# A minibinder against a bacterial putative pterin-4-alpha-carbinolamine dehydratase

The starting design is a 67-residue minibinder that lays a strand alongside a strand of its target, a putative pterin-4-alpha-carbinolamine dehydratase from bacteria, and rests a helix on the helical surface next to it. All structures and outcomes described here are computed predictions, and none has been measured.

Target sequence: MPRLDEQRIAELLAGLEGWQRQGDAIVKEFRCGDFSGSVRFVARVAEVADQLNHHPDVEISWDRVRLSLTTHSQGGLTERDFELARRIDELAAE

Starting design: GIEKRKYIFKEKYKEKGKEKYAKVFIIIERDIDKEKDKNKGPKIIIKYFDGYINFKDVLNFVLSLLQ

The two are predicted to dock like this:
């Protein structure tokens, strides 16, 4: 899976809500109510990440979860990062 | 003050008959003075590295460190 060029990244980001470019990653924060909510959300994210064999960097701060998506082996963003982002947003909307 | 502890979670797996290890880096950062505030709890960072990862096992390991 090759690293995306800037035009393709911009197109894919325009199709998402709340994800922001930070360097070689895209990042979004989710509010989960309390720590138990954060843990449950991350567990659901983990299940999707395992299915896709593509995993986010995860930061839990009590009731908030910050997910950072990048393809470490490519040193930047790939289509896999955006597929994962879409699946995560579907989880959050359920 | 702020305390930062680092952990490495490793999990063995087989790929085409060969034993390999997946590694995940975990950082738990606690501000003991601010943990009395329910909205400030610990900061937990989980970073994926190469290999097959069962993230459920990683999460269970992280939760065991908080007890």
């Amino acid at each position: 899976m090759p690293r995306l060029d800037e035009q393709r990244i911009a197109e894919l980001l325009a199709g998402l809500e709340g994800w922001q470019r930070q360097g070689d990653a895209i990042v979004k924060e989710f509010r989960c109510g309390d720590f138990s909510g954060s843990v449950r959300f991350v567990a659901r994210v983990a299940e999707v990440a395992d299915q896709l064999n593509h995993h986010p960097d995860v930061e839990i701060s009590w009731d908030r979860v910050r997910l950072s998506l990048t393809t470490h082996s490519q040193g930047g963003l790939t289509e896999r990062d955006f597929e994962l982002a879409r699946r995560i947003d579907e989880l959050a909307a359920e | 003050g702020i305390e930062k502890r680092k952990y490495i979670f490793k999990e063995k797996y087989k790929e085409k008959g060969k034993e390999k290890y997946a590694k995940v880096f975990i950082i738990i950062e606690r501000d003991i003075d601010k943990e009395k505030d329910k909205n400030k709890g610990p900061k937990i960072i989980i970073k994926y590295f190469d290999g097959y990862i069962n993230f459920k096992d990683v999460l269970n390991f992280v939760l065991s460190l908080l007890q």

Binder Ile44 and Ile46 pair through their backbones with target Ile60 and Val58. A binder loop then passes target His55 and leads into the helix, whose Phe55, Leu59, Leu63 and Leu66 meet target Ala46, Ala43, Val39 and Phe35, respectively.

## The paired strands

The first step combines I45H and I46K. Binder Ile45 lies against target Glu59, while Ile46 makes the backbone pairing with target Val58. Predicted affinity falls sharply, and the start remains the working design. The variant cannot be placed reliably on the target. Losing two strand-favoring, beta-branched residues may undermine the pairing, though neither replacement is tested alone.

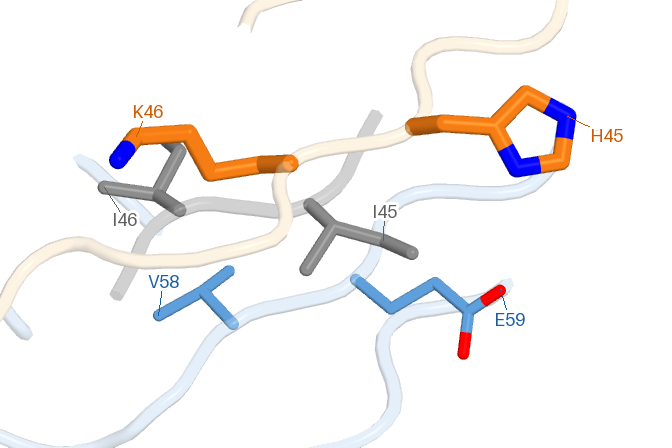
I45H and I46K beside target Val58 and Glu59, with old side chains in gray, new ones in orange and target residues in blue. Here and below, any dashes link polar atoms that lie close in one sampled model; some don't hold up in repeat predictions, and the text doesn't count them.

Next come N39W and I44A. Binder Asn39 has no consistent partner, whereas Ile44 nestles against target Phe35 and Ile60. The pair scores far below the working design and is dropped. No dependable binding mode emerges. Alanine plausibly leaves a hydrophobic gap, but the tryptophan could also contribute.

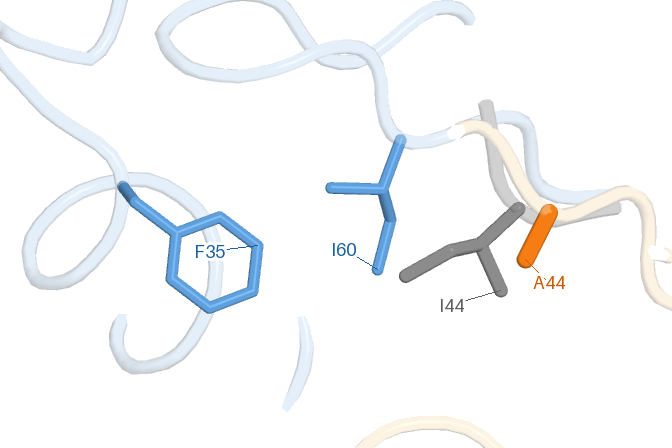
I44A with target Phe35 and Ile60.

I44M changes the same isoleucine, now together with N54Y at a loop asparagine that only grazes target Asp50. This variant is predicted to bind much more weakly and is also discarded. Its placement is again uncertain. Both steps are consistent with position 44 needing isoleucine's branched shape, although each includes a second replacement.

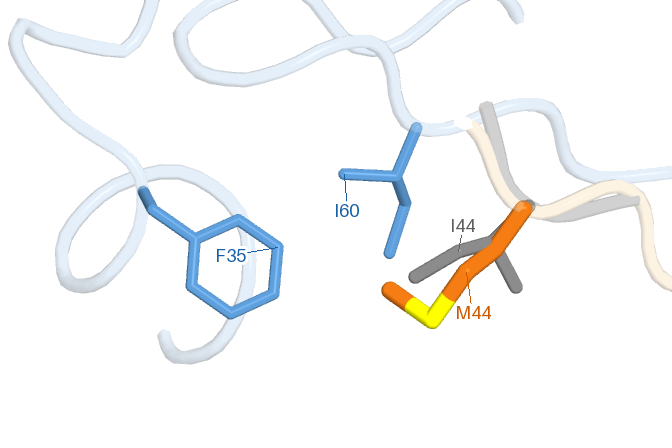
I44M with target Phe35 and Ile60.

## The flanking loops, strand entrance and helix

Y48W enlarges a binder loop aromatic that leans on target His55. Predicted affinity is essentially unchanged, so tyrosine stays. Tryptophan keeps that contact, and its backbone hydrogen-bonds to target Asp57 and His72. Either ring seems able to cover the histidine.

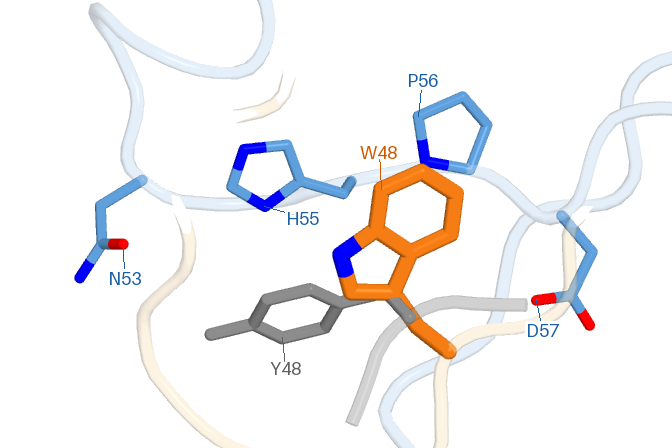
Y48W with target Asn53, His55, Pro56 and Asp57.

K38T and L59F arrive together. Binder Lys38 makes a backbone hydrogen bond to target Trp62, and Leu59 sits on target Ala43. The result scores level with the working design and is not kept. Thr38 has no lasting contact, while Phe59 spreads over target Val39, Val42, Ala43 and Ile60, and binder Pro42 meets target Phe35. Gains and losses may cancel, or both may be unimportant.

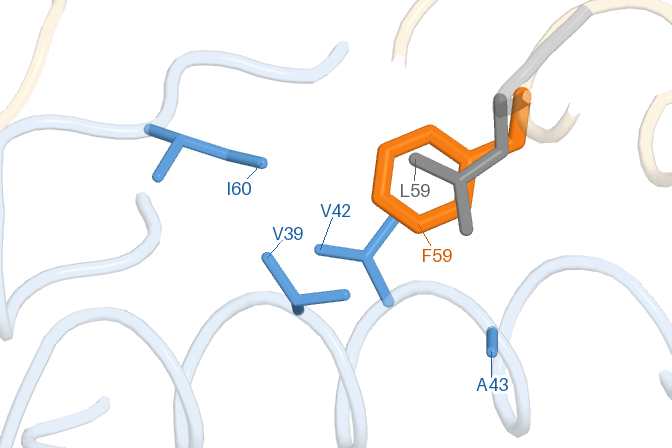
L59F with target Val39, Val42, Ala43 and Ile60.

P42I replaces a proline in the binder strand that only brushes target Ile60, Ser61 and Trp62. Predicted affinity rises, and this becomes the working design. Ile42 is just as peripheral, but binder Asn39 now rests against target Trp62. The benefit may be conformational, since isoleucine restores a backbone NH and suits a strand better than proline does.

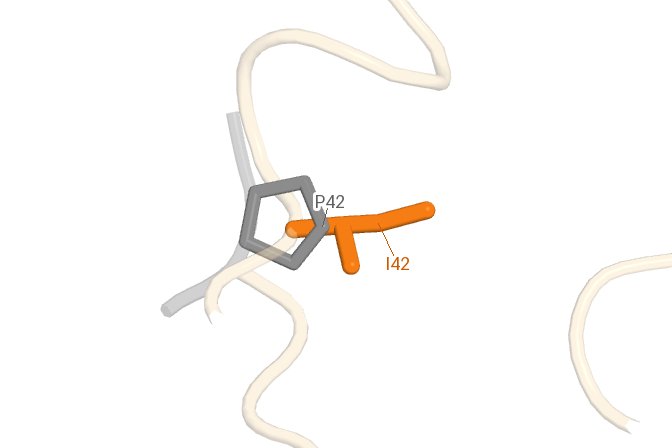
P42I, with no target residue near enough to be drawn.

F55L trims the binder helix. Phe55 here contacts target Ala46, His55, Pro56 and Val58, with a backbone hydrogen bond to Asp50. The replacement is computed to be neutral and is not adopted. Leucine retains the Ala46 contact and the hydrogen bond, suggesting that the ring's wider reach adds little.

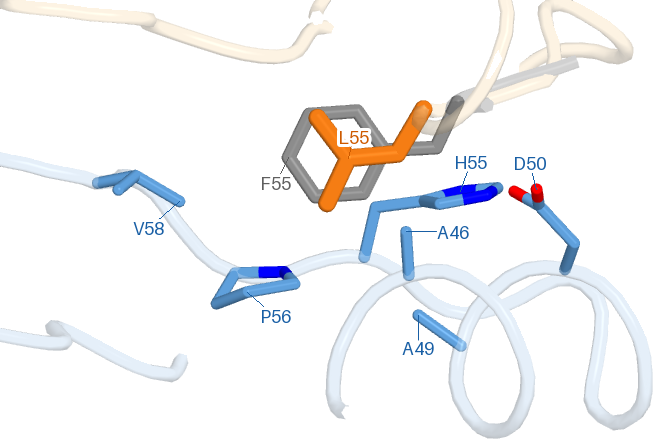
F55L with target Ala46, Asp50, His55, Pro56 and Val58.

## The histidine loop and its surroundings

G51D and N54K alter the binder loop leading into the helix, where Gly51 and Asn54 make only glancing contact with target Asn53 and Asp50, respectively. The variant is predicted to bind more tightly, and both replacements are carried forward.

Asp51 fits against target Asn53 and His55, hydrogen-bonding to the histidine's backbone and side chain. Lys54 lies against target Asp50, while binder Tyr52 loses its contact with target Asn53. The new hydrogen bonds and a positive charge near a carboxylate could both help, and this step cannot separate them.

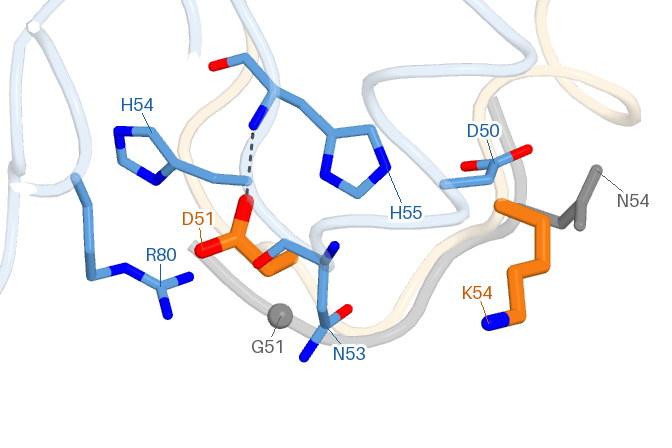
G51D and N54K with target Asp50, Asn53, His54, His55 and Arg80.

I53L changes a binder loop residue that skims target Asp50 and His55. Predicted affinity holds steady, and isoleucine is retained. Leucine engages them no more closely, which probably explains the indifference.

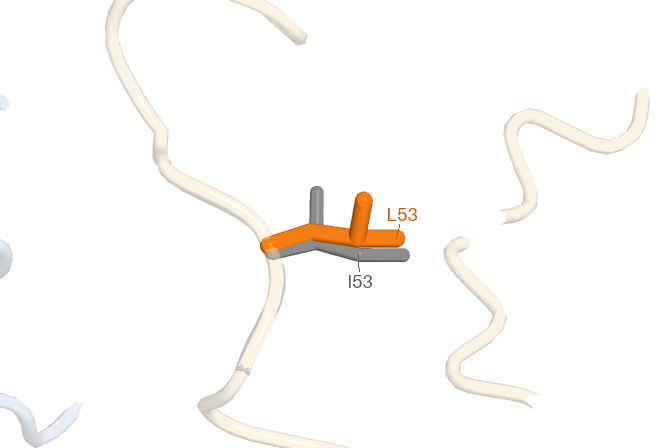
I53L, with no target residue within drawing distance.

Back on the strand, K43N removes a lysine that lies along target Glu59 and forms a salt bridge with it. The variant scores about the same, so Lys43 stays. Asparagine still contacts the glutamate and hydrogen-bonds to it, and binder Ile45 gains a contact with it too. A neutral polar partner apparently serves as well as a charged one.

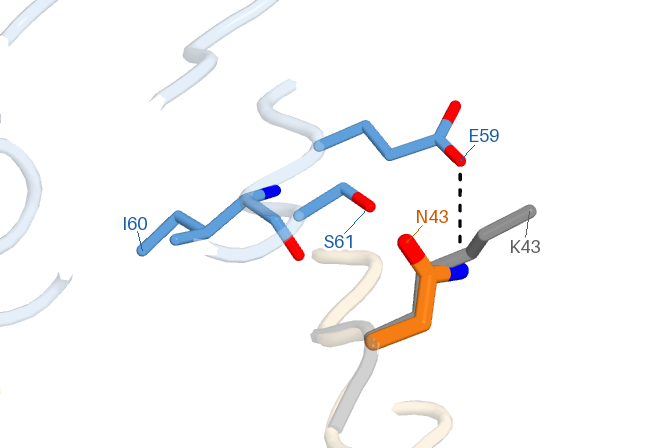
K43N with target Glu59, Ile60 and Ser61.

F55L returns, now on the design carrying Asp51 and Lys54. Binder Phe55 still touches target Ala46, His55, Pro56 and Val58. This time the replacement is computed to be favorable, and it joins the working design.

Leu55 contacts target Ala46 and Pro56 and keeps the backbone bond to Asp50. Binder Ile46 now packs against target Val58, and binder Asp51 reaches target His54. The smaller side chain may let the altered loop and the strand settle closer, which would explain why its value depends on its neighbors.

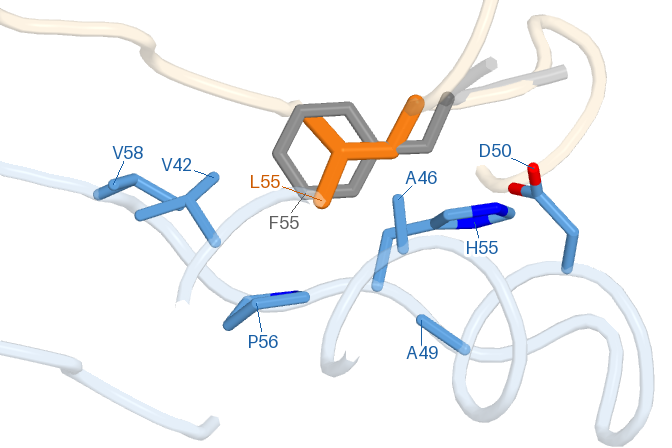
F55L with target Val42, Ala46, Asp50, His55, Pro56 and Val58.

D51L puts a hydrocarbon in place of the aspartate, which contacts target Asn53, His54 and His55 and hydrogen-bonds to both histidines. The variant is inferior by the score and is set aside. Leucine makes only marginal contact with Asn53 and His55, presumably because its side chain cannot hydrogen-bond to this polar loop.

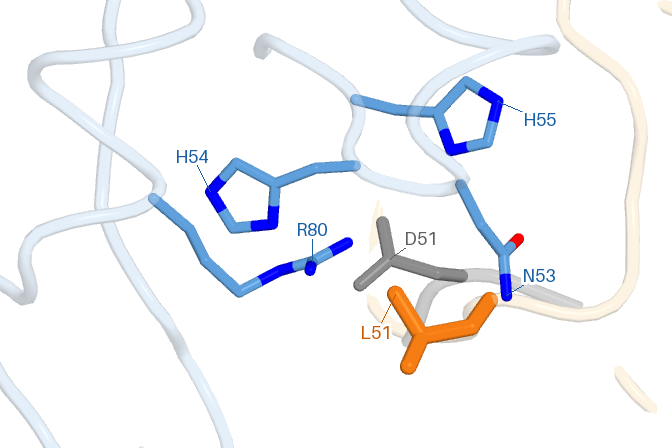
D51L with target Asn53, His54, His55 and Arg80.

D51N exchanges the same histidine-bonded aspartate for its amide. There is no appreciable change in predicted affinity, and Asp51 remains. Asparagine touches the same target residues, bonding to the backbones of Asn53 and His55 and to the His55 side chain. Hydrogen bonding thus appears to matter more here than negative charge.

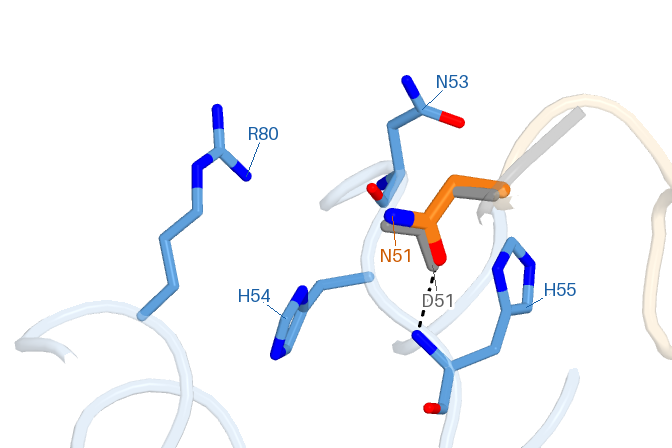
D51N with target Asn53, His54, His55 and Arg80.

D51G and K54P replace both that aspartate and the lysine resting on target Asp50. Predicted affinity falls, and the working design stands. Gly51 scarcely reaches target Asn53 and His55, and Pro54 only grazes target Asp50 and His55. Lost hydrogen bonds at position 51 would fit the leucine result, though removing the lysine or constraining the loop with proline may add to the cost.

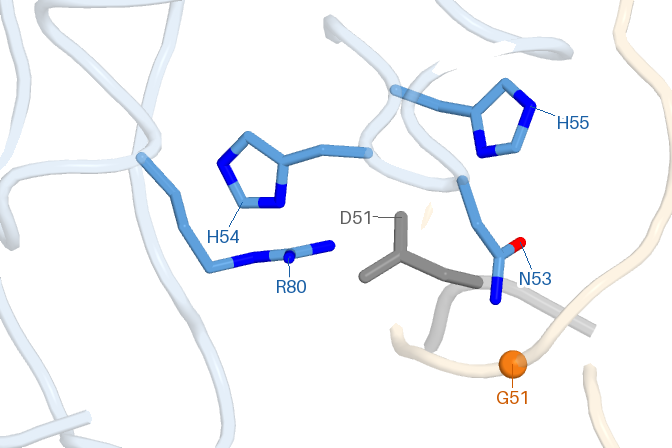
D51G with target Asn53, His54, His55 and Arg80.

## The helix face

L55V and L59F reshape the binder helix, where Leu55 meets target Ala46 and Pro56, and Leu59 meets target Val42 and Ala43. The combination is computed to be strongly unfavorable, and both leucines stay.

Val55 touches target Ala46, Ala49 and His55, while Phe59 adds target Val39. Binder Asp51 shifts, losing its packing with target Asn53 and His54 and its bond to the His55 backbone, and gaining bonds to target His72 and Ser73. Valine's poor helix propensity makes it a suspect, since L59F was tolerated alongside K38T. That was a different background, however, so the cause remains open.

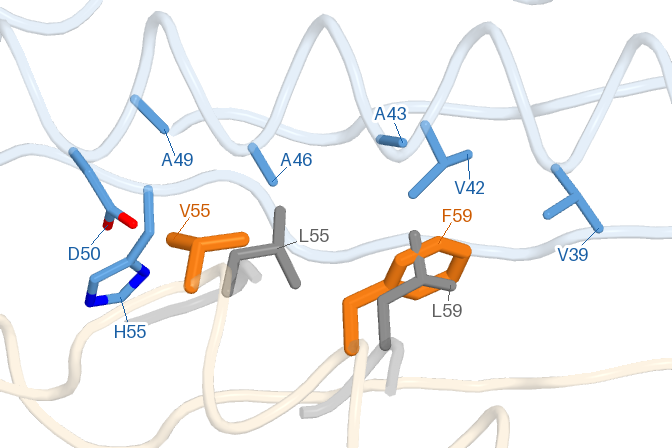
L55V and L59F with target Val39, Val42, Ala43, Ala46, Ala49 and His55.

K56W replaces a binder lysine whose backbone hydrogen-bonds to target Asp50. It scores on a par with the working design and is not taken up. Tryptophan preserves the bond and adds packing against target Ala43 and Ala46. The contacts do not explain why this brings no gain.

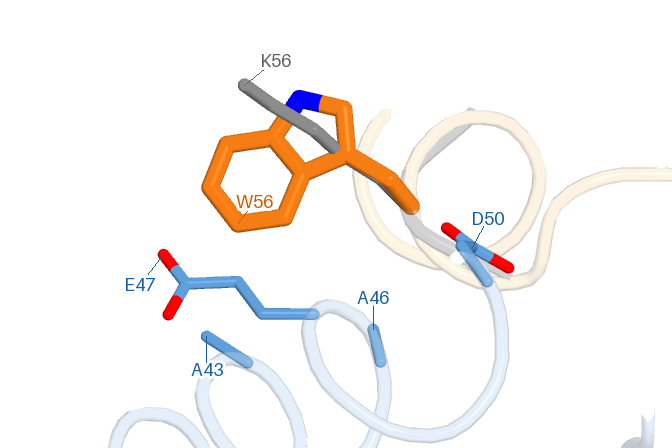
K56W with target Ala43, Ala46, Glu47 and Asp50.

## The whole interface

The best design carries P42I, G51D, N54K and F55L. It scores far above the start, and its interface is predicted with confidence.

Final design: GIEKRKYIFKEKYKEKGKEKYAKVFIIIERDIDKEKDKNKGIKIIIKYFDDYIKLKDVLNFVLSLLQ

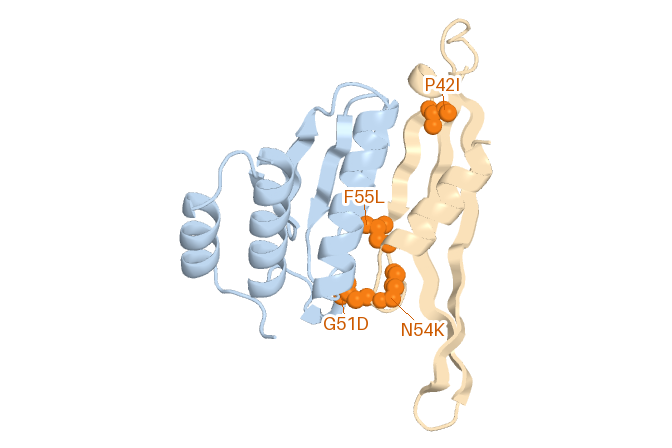
The final complex, with the target in pale blue, the binder in pale orange and side chains that differ from the start as orange spheres.

The predictions favor a binder strand paired with target Val58 and Ile60, with Ile44 covering target Phe35 and Ile60. Isoleucines at binder positions 44 to 46 are best preserved, although the evidence comes from paired replacements, and isoleucine is preferred to proline at 42. Position 43 accepts lysine or asparagine opposite target Glu59, and position 48 accepts tyrosine or tryptophan against target His55.

In the binder loop, they favor a short hydrogen-bonding side chain at 51, aspartate or asparagine, facing target Asn53 through His55, accompanied by Lys54 near target Asp50. With that loop in place, leucine is preferred at 55, heading a hydrophobic helix face that continues through Leu59, Leu63 and Leu66. The predictions argue against leucine at 51, Gly51 combined with Pro54, and Val55 combined with Phe59, and they show no reward for the extra bulk of tryptophan at 48 or 56.